Interviewer: The target is the molybdopterin synthase sulfur carrier subunit from Gammaproteobacteria.

Target sequence: MINIKYFARLSEALNVKSEEVEFNEQINTVESLIQSLVGRGEPWISEFSTENKILVAVNQELSNRQAMLKQGDEVAFFPPVTGG

Starting antibody Fv: VH: QVQLVESGGGVVRPGRSLRLSCAASGFTFSLTDMNWVRQAPGKGLEWVAYINPTSTEIYYRDSVKGRFTISRDDSKNTLYLQMNSLRTEDTAVYYCARYGVILDDDGEVHEAMDVWGLGTTVTVSS VL: DIVMTQSPLSLSVTPGEPASISCRSSQSLVDSDGLNYLDWYLQKPGHSPQLLIYLASNRFSGVPDRFSGSGSGTEYTLKISRVEAEDVGVYYCMQHLQFPYTFGQGTKLEIK

The two are predicted to dock like this:
């Protein structure tokens, strides 16, 4: 299982804060996870569009779409941070 | 594990140059804002410089502008500080620190200097 | 530049007793998002700084709950409810609202 958390305005737009999805050979990278989520249709398609520049963290560490996932990973999606 | 290791410090005379390196591991360096912070012997912390992931936002404290250059090489996961025209007041331990992302329990995203290196010592003396 | 002023600069505490460190900024550290851009660090003897509190009141991961931060605007406080021997070191506040980022002078905490 992969634990997904959605942060800030992304959580509000998707109307979900967290969920679990199965870890398998089709869902073993951040990119393949995103494609699985986008396959649900709207609002996932528009919220994960390239113009929104959604960021990802794996196990609390900032990561990228090419990152490999493993069983039990926590994956957080959030919009760009504009502090500092 | 997330780790930052500085190197390149040493003893030099005023007016000379040094280049500090900060080797990063255990996180995605290319997406991370980075800072240099220094500490003179027996003194407090002093922010020196900042660089964003794309090297399009770079800031320095006034006392080092025009003398120091912060840069990064994402292919080597390394942050640099080129220090030219060194002065005795530049004597310090130099830390690199990442400006990391913090994901809180309330579902908000924040940033802070959450990981610091061990420091490298620069001594400028005649 | 935003000037950060800490008091006291030195503090000697009996183990098990509370400690309080204040930090004042020359201008408000509140951004348009309503957050206070004030962090607290501890530098233990012989070590690099470590983050304790971010955005005035949030404990960083792994920081004991005896540490708490409060304040808003220009006045901030770090409290340690029961000082332990491992809390010895120098405490710094830092603003990161605007460049250049600036630290307070530090508060050295010692055990009596």
């Amino acid at each position: 299982m992969i634990n997904i958390k959605y942060f800030a305005r992304l959580s509000e737009a998707l109307n979900v804060k967290s969920e679990e999805v199965e870890f398998n050979e089709q869902i073993n990278t951040v990119e393949s996870l995103i494609q699985s989520l986008v396959g649900r249709g709207e609002p996932w398609i528009s919220e994960f569009s390239t113009e929104n520049k959604i960021l990802v963290a794996v196990n609390q560490e900032l990561s990228n779409r090419q990152a490999m996932l493993k069983q039990g990973d926590e994956v957080a999606f959030f919009p760009p941070v504009t502090g500092g | 594990q997330v780790q930052l290791v500085e190197s390149g410090g040493g003893v030099v005379r005023p007016g000379r140059s040094l280049r500090l390196s900060c080797a990063a591991s255990g996180f995605t360096f290319s997406l991370t804002d980075m800072n240099w912070v220094r500490q003179a012997p027996g003194k407090g912390l002093e922010w020196v410089a900042y660089i964003n992931p794309t090297s399009t936002e770079i800031y320095y404290r006034d006392s080092v502008k025009g003398r120091f250059t912060i840069s990064r090489d994402d292919s080597k996961n390394t942050l640099y500080l080129q220090m030219n025209s060194l002065r005795t007041e530049d004597t310090a331990v130099y830390y690199c620190a990442r400006y990391g992302v913090i994901l809180d329990d309330d579902g908000e995203v924040h940033e802070a200097m959450d990981v610091w290196g061990l420091g490298t010592t620069v001594t400028v003396s005649s | 530049d935003i000037v950060m002023t800490q008091s006291p600069l030195s503090l000697s505490v009996t183990p098990g007793e509370p400690a309080s460190i204040s930090c004042r900024s020359s201008q408000s550290l509140v951004d348009s998002d309503g957050l206070n851009y004030l962090d607290w660090y501890l530098q233990k003897p012989g070590h690099s700084p470590q983050l304790l509190i971010y955005l005035a009141s949030n404990r960083f991961s792994g920081v004991p709950d005896r540490f708490s931060g409060s304040g808003s605007g220009t006045e901030y406080t770090l409290k340690i409810s029961r000082v332990e021997a491992e809390d010895v070191g120098v405490y710094y506040c830092m603003q990161h609202l605007q460049f250049p980022y600036t630290f307070g002078q530090g508060t050295k905490l010692e055990i009596k």

All structures and binding effects here are computed predictions, not measurements.

With each chain numbered sequentially, the first mutant is heavy-chain p.Thr32Ile + p.Glu57Ser. Thr32 in CDR-H1 grazes target Leu62, and Glu57 in CDR-H2 has no lasting contact. What happens to binding?

Designer: It probably deteriorates sharply, so the starting design remains the baseline. No reliable bound arrangement emerges, and neither change can be singled out.

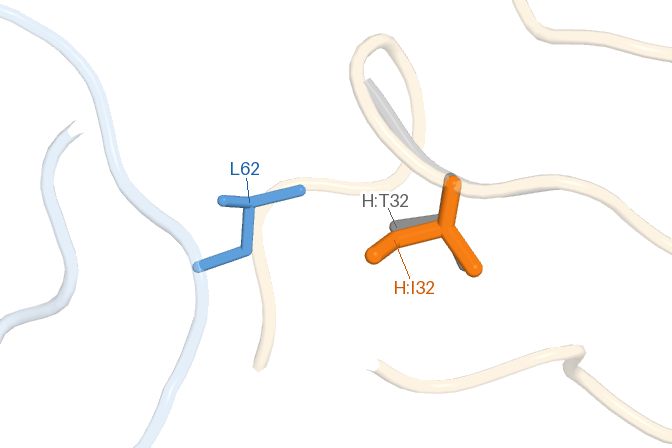
Heavy-chain p.Thr32Ile is overlaid on the baseline pose, with the old side chain gray, the new one orange and target Leu62 blue. Each close-up shows one of several predicted models, with close polar atoms joined by dashes; a bond that most other predictions lack is treated as absent in the text.

Interviewer: Next is heavy-chain p.Glu111Leu + light-chain p.Phe99Ser. Glu111 in CDR-H3 rests against target Val81, while Phe99 in CDR-L3 makes no consistent contact. How is the thermodynamic favourability of binding affected?

Designer: It is predicted to go up, and this becomes the baseline. Leu111 meets target Val81, Thr82 and Gly83, while Ser99 stays unengaged. Leucine plausibly suits the nonpolar valine better than a carboxylate does, though the light-chain change may contribute.

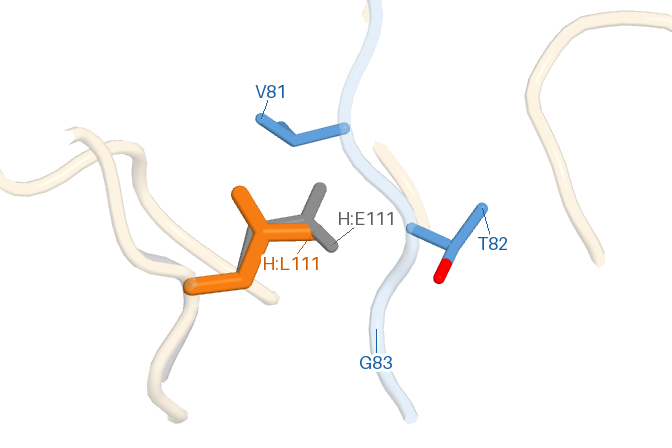
Heavy-chain p.Glu111Leu is shown with target Val81, Thr82 and Gly83.

Interviewer: Heavy-chain p.Arg98Tyr + p.Leu103Asp alters CDR-H3, where Arg98 forms a salt bridge with target Glu61 and Leu103 lies against target Phe7 and Phe78. Does the binder become less sticky?

Designer: Yes, far less sticky in the prediction, with no trustworthy pose. Losing the charge pair and placing an acid beside aromatic rings could each be costly.

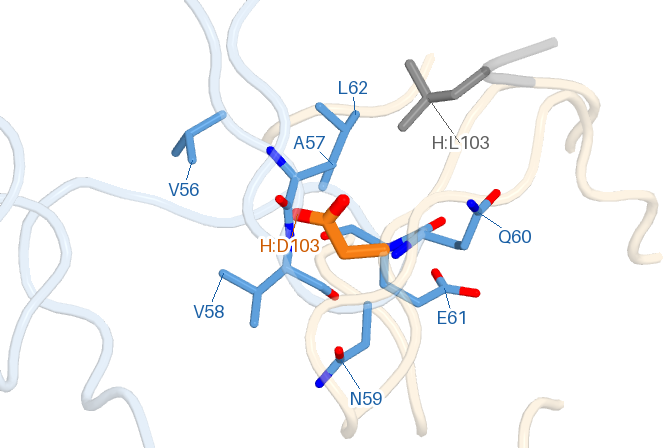
Heavy-chain p.Leu103Asp is overlaid on the baseline pose, with target Val56 through Leu62.

Interviewer: In heavy-chain p.Leu103Val + p.Leu111Val, valines replace the leucine on target Phe7 and Phe78 and the one on target Val81 through Gly83. Is complex formation favoured or disfavoured?

Designer: Strongly disfavoured, as modelled, and the binder cannot be placed with confidence. Valine is hydrophobic but shorter, so it may fail to reach one or both patches.

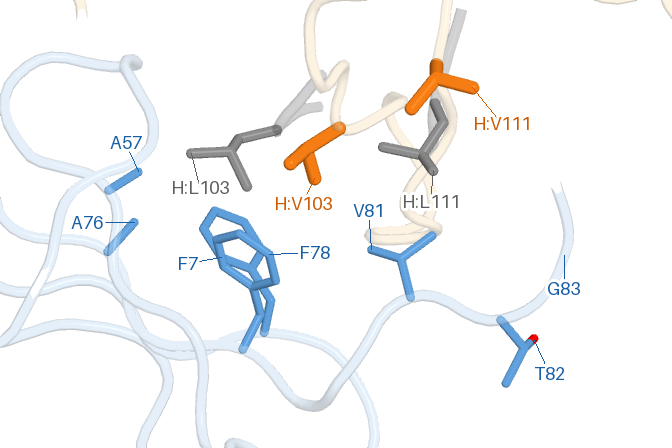
Heavy-chain p.Leu103Val + p.Leu111Val appears with target residues including Phe7, Phe78 and Val81.

Interviewer: Heavy-chain p.Leu103Ile + p.Leu111His replaces the same leucines, on the phenylalanine pair and the Val81 loop of the target. Is binding stronger or weaker?

Designer: Much weaker, by prediction, without a dependable pose. Isoleucine branches closer to the backbone and histidine brings a polar ring, so either might disturb the fit.

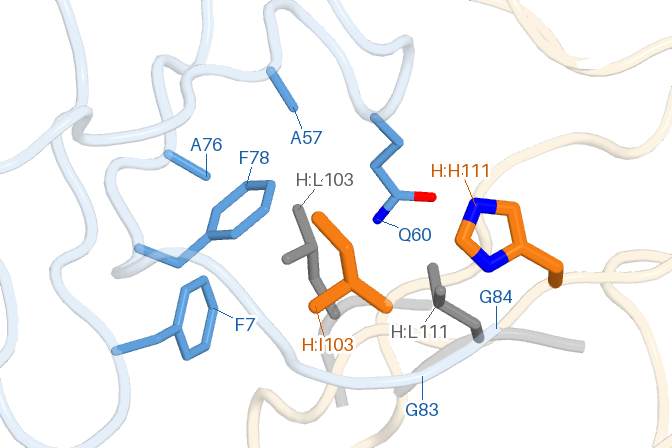
Heavy-chain p.Leu103Ile + p.Leu111His appears with target residues including Phe7, Phe78, Gly83 and Gly84.

Interviewer: In CDR-H1, Phe27 brushes target Glu61, and Leu31 sits against target Leu62 and Ser63. What happens to binding with heavy-chain p.Phe27Leu + p.Leu31Asp?

Designer: It probably deteriorates greatly, and the new contacts are uncertain. Aspartate may be a poor partner for target Leu62, or losing the phenylalanine may unsettle the binder's loop.

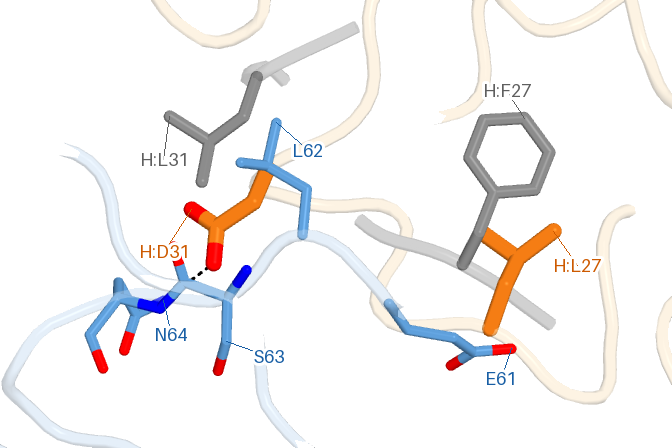
Heavy-chain p.Phe27Leu + p.Leu31Asp is shown with target Glu61 through Asn64.

Interviewer: Gly107 in CDR-H3 makes a backbone-to-backbone hydrogen bond with target Ala8. How does heavy-chain p.Gly107Tyr affect the favourability of binding?

Designer: The computed favourability goes up, and the change joins the baseline. Tyr107 keeps that bond and adds packing against target Lys5, Phe7 and Lys17. Its ring probably covers surface that glycine leaves bare, since both phenylalanine and the hydrocarbon stems of lysines make good aromatic partners.

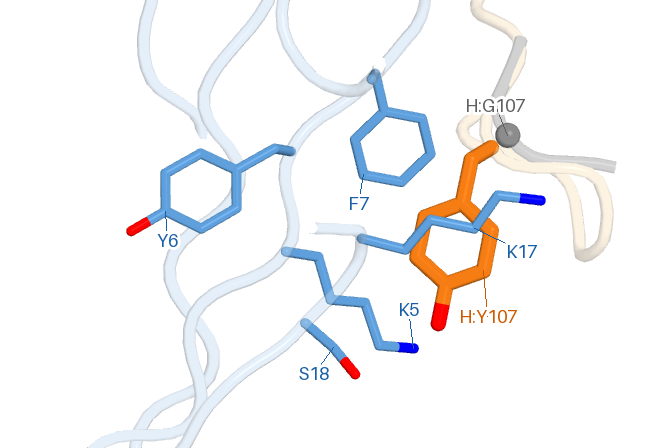
Heavy-chain p.Gly107Tyr is shown with target residues including Lys5, Phe7 and Lys17.

Interviewer: Consider heavy-chain p.Asp33Lys + p.Met113Leu. Asp33 in CDR-H1 only skims target Gly83, and Met113 in CDR-H3 has no persistent contact. Does the binder become less sticky?

Designer: No, it is predicted to become stickier, and both changes enter the baseline. Lys33 hydrogen-bonds to the backbone of target Val81, while Leu113 remains unengaged. Heavy-chain Leu111 loses its contact with target Thr82, and light-chain His96 loses a hydrogen bond to the backbone of target Gly83. Lysine's reach and ability to donate a hydrogen bond may outweigh those losses, but its effect is not separated from that of Leu113.

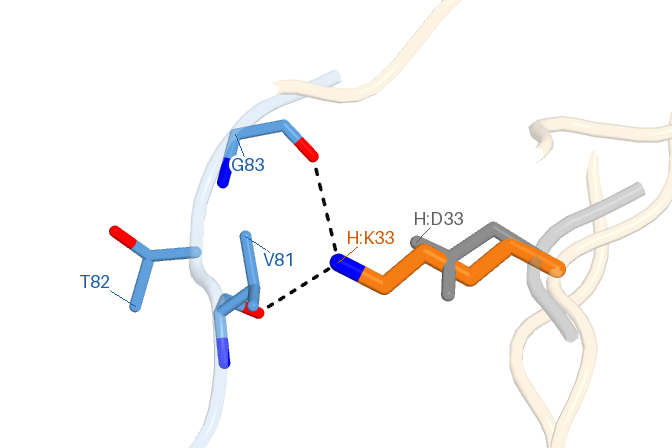
Heavy-chain p.Asp33Lys is shown with target Val81, Thr82 and Gly83.

Interviewer: Heavy-chain Leu111 now lies against target Val81 and Gly84. Is complex formation favoured or disfavoured by p.Leu111Ala?

Designer: Disfavoured, according to the prediction. Ala111 holds no steady contact, although heavy-chain Tyr99 picks one up with target Gly83. A methyl group is probably too short to stand in for leucine here.

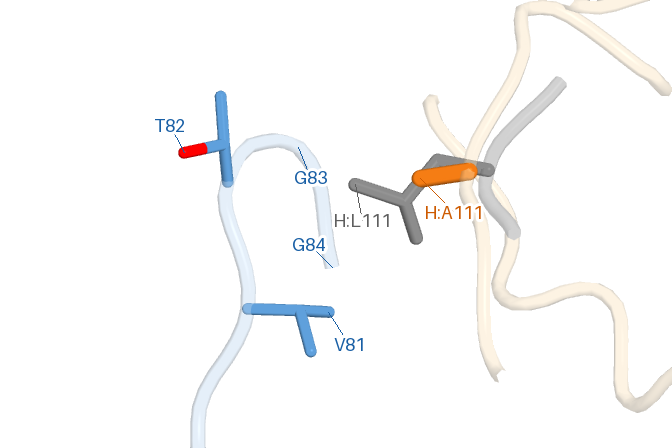
Heavy-chain p.Leu111Ala is shown with target Val81 through Gly84.

Interviewer: Heavy-chain p.Leu103His changes only the leucine against target Phe7 and Phe78. Stronger or weaker?

Designer: Much weaker binding is expected, and no convincing pose emerges. Histidine's flat, polar ring seems a poor substitute for leucine on this nonpolar patch.

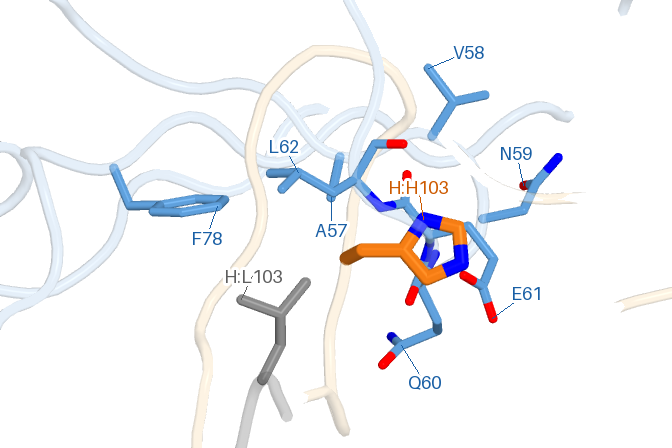
Heavy-chain p.Leu103His is overlaid on the baseline pose, with target Ala57 through Leu62 and Phe78.

Interviewer: Heavy-chain Tyr107 covers target Lys5, Phe7 and Lys17 and bonds to Ala8. What happens to binding with p.Tyr107Ala?

Designer: It probably deteriorates steeply. Ala107 retains the backbone bond and touches Phe7, but loses both lysines. That suggests much of tyrosine's value lies in its reach.

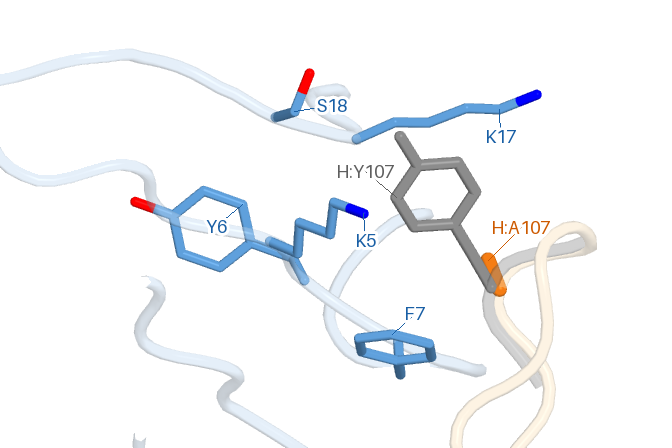
Heavy-chain p.Tyr107Ala appears with target residues including Lys5, Phe7 and Lys17.

Interviewer: Heavy-chain p.Tyr107Leu puts a larger aliphatic group in place of the ring on target Lys5, Phe7 and Lys17. How is favourability affected?

Designer: It goes down in the prediction, though less than with alanine. Leu107 keeps those partners and the backbone bond, and light-chain Tyr101 gains packing and a backbone hydrogen bond at target Gly84. The contacts alone do not explain the decline; perhaps a broad ring fits this surface more closely.

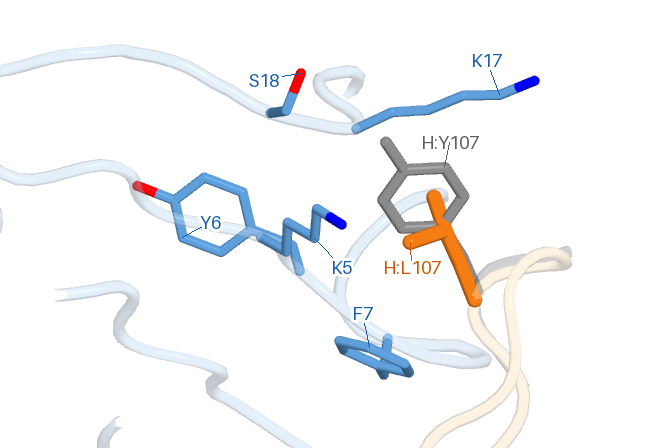
Heavy-chain p.Tyr107Leu is shown with target residues including Lys5, Phe7 and Lys17.

Interviewer: Heavy-chain p.Leu103Arg + p.Tyr107Glu replaces residues that share target Phe7 and between them touch Phe78, Lys5 and Lys17. Does the binder become less sticky?

Designer: Yes, it is computed to be far less sticky, with no reliable placement. Glutamate might seem suited to the lysines, but any attraction is probably outweighed by lost packing and the cost of burying charge.

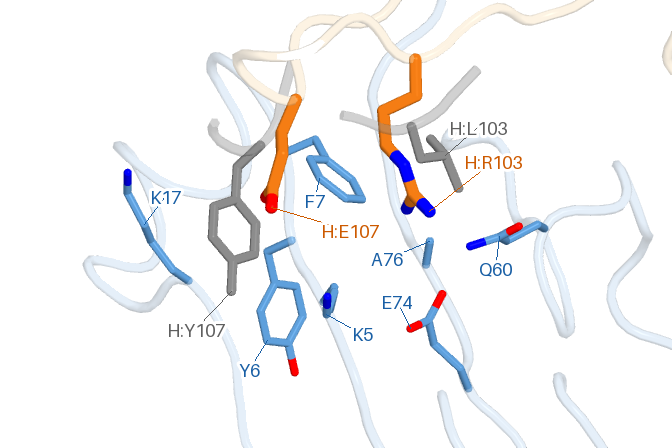
Heavy-chain p.Leu103Arg + p.Tyr107Glu appears with target residues including Lys5, Phe7, Lys17 and Glu74.

Interviewer: Take heavy-chain p.Tyr107Asp + p.Glu108Asn. Tyr107 spans target Lys5, Phe7 and Lys17, while Glu108 lightly touches target Phe7 and Ala8. Is complex formation favoured or disfavoured?

Designer: Heavily disfavoured, as predicted. Asp107 keeps only the backbone bond to Ala8, and Asn108 just grazes Phe7. Light-chain Tyr101 again gains packing and a hydrogen bond at target Gly84. Aspartate forms no salt bridge with the lysines, so lost ring packing is a likely cause, though both changes may matter.

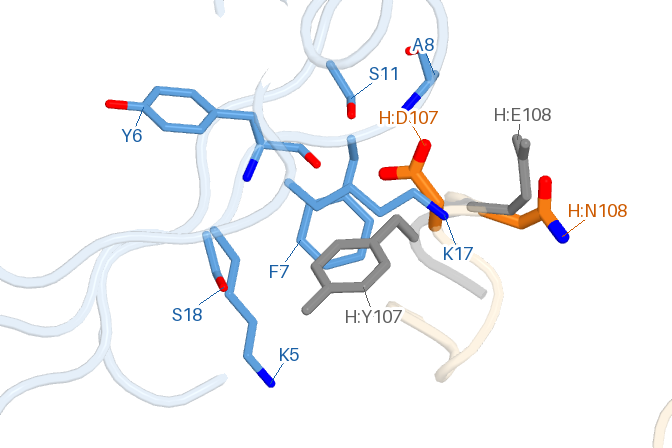
Heavy-chain p.Tyr107Asp + p.Glu108Asn appears with target residues including Lys5, Phe7, Ala8 and Lys17.

Interviewer: Heavy-chain p.Leu103Ile, on its own, swaps the leucine on target Phe7 and Phe78 for its isomer. Stronger or weaker?

Designer: Much weaker in the prediction, with the bound arrangement unresolved. Size and hydrophobicity hardly differ, which suggests that this site depends on where the side chain branches.

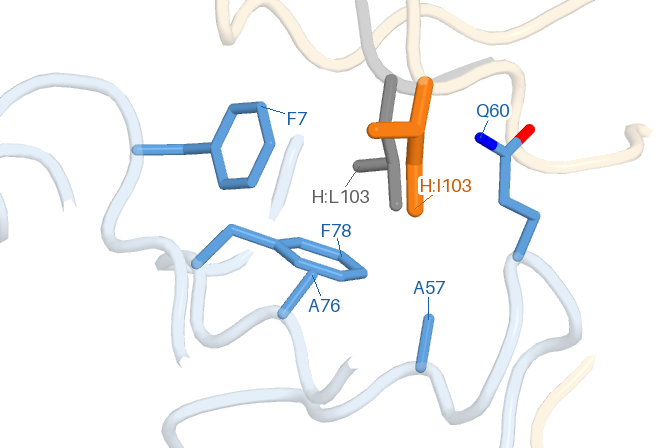
Heavy-chain p.Leu103Ile is shown with target Phe7, Ala57, Gln60, Ala76 and Phe78.

Interviewer: In heavy-chain p.Thr32Ile + light-chain p.Val30Glu, the old threonine scarcely reaches target Leu62, and the CDR-L1 valine has no regular contact. What happens to binding?

Designer: It probably deteriorates severely. Ile32 now rests against Leu62 and Glu30 remains unengaged, so the contacts do not account for the loss. Both mutants containing Ile32 fare badly, but neither isolates it.

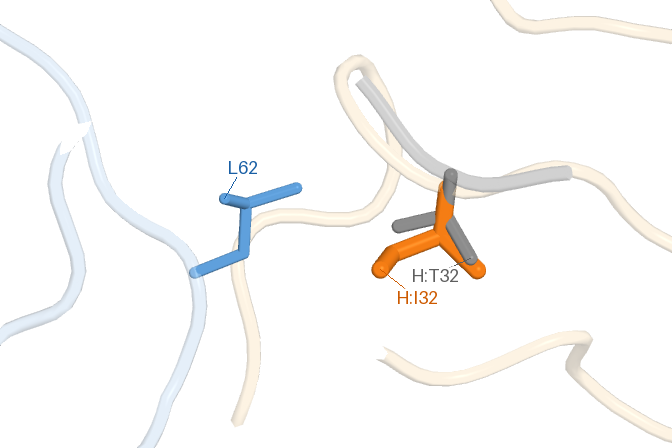
Heavy-chain p.Thr32Ile is shown with target Leu62.

Interviewer: Heavy-chain p.Tyr107Gly restores the starting residue where tyrosine meets target Lys5, Phe7 and Lys17. How is favourability affected?

Designer: It is predicted to go down a long way. The backbone bond to target Ala8 survives, but the side-chain packing disappears, supporting the idea that the ring supplies the advantage.

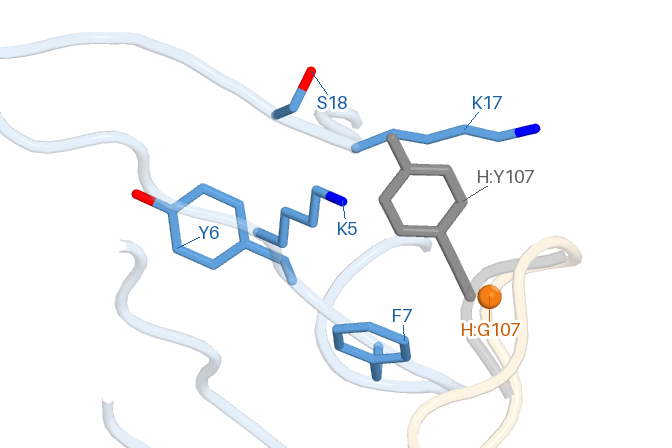
Heavy-chain p.Tyr107Gly appears with target residues including Lys5, Phe7 and Lys17.

Interviewer: Which design ranks best overall?

Designer: The one carrying heavy-chain p.Asp33Lys + p.Gly107Tyr + p.Glu111Leu + p.Met113Leu and light-chain p.Phe99Ser. Its predicted binding is far better than the starting design's, with moderate confidence in the modelled interface.

Its sequence is: VH: QVQLVESGGGVVRPGRSLRLSCAASGFTFSLTKMNWVRQAPGKGLEWVAYINPTSTEIYYRDSVKGRFTISRDDSKNTLYLQMNSLRTEDTAVYYCARYGVILDDDYEVHLALDVWGLGTTVTVSS VL: DIVMTQSPLSLSVTPGEPASISCRSSQSLVDSDGLNYLDWYLQKPGHSPQLLIYLASNRFSGVPDRFSGSGSGTEYTLKISRVEAEDVGVYYCMQHLQSPYTFGQGTKLEIK

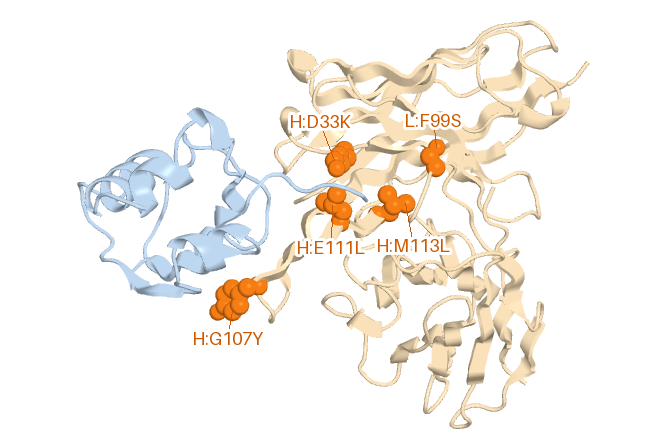
The whole complex shows the target in pale blue and the binder in pale orange, with side chains that differ from the start as orange spheres.

Interviewer: What does this target want from a binder?

Designer: The predictions favour a largely hydrophobic heavy-chain CDR-H3 face. Leu103 and Val109 cover target Phe7 and Phe78, and Val101 bridges target Leu62 and Phe78. Position 107 does best with a broad ring, tyrosine, reaching target Lys5, Phe7 and Lys17 while its backbone bonds to Ala8. Position 111 suits a nonpolar side chain long enough to reach target Val81, such as leucine.

Polar heavy-chain contacts surround this face: Arg98 pairs with target Glu61, while Thr28 and Lys33 bond to the backbones of target Leu62 and Val81, respectively. Heavy-chain Leu31 and Tyr99 add packing on target Leu62 and Gly84. The separate worth of these surrounding contacts is untested.

The predictions argue against small side chains at heavy-chain 107 and 111 and, from paired changes only, against charge at 31, 103 or 107. They particularly favour keeping leucine at 103, where even isoleucine fares far worse.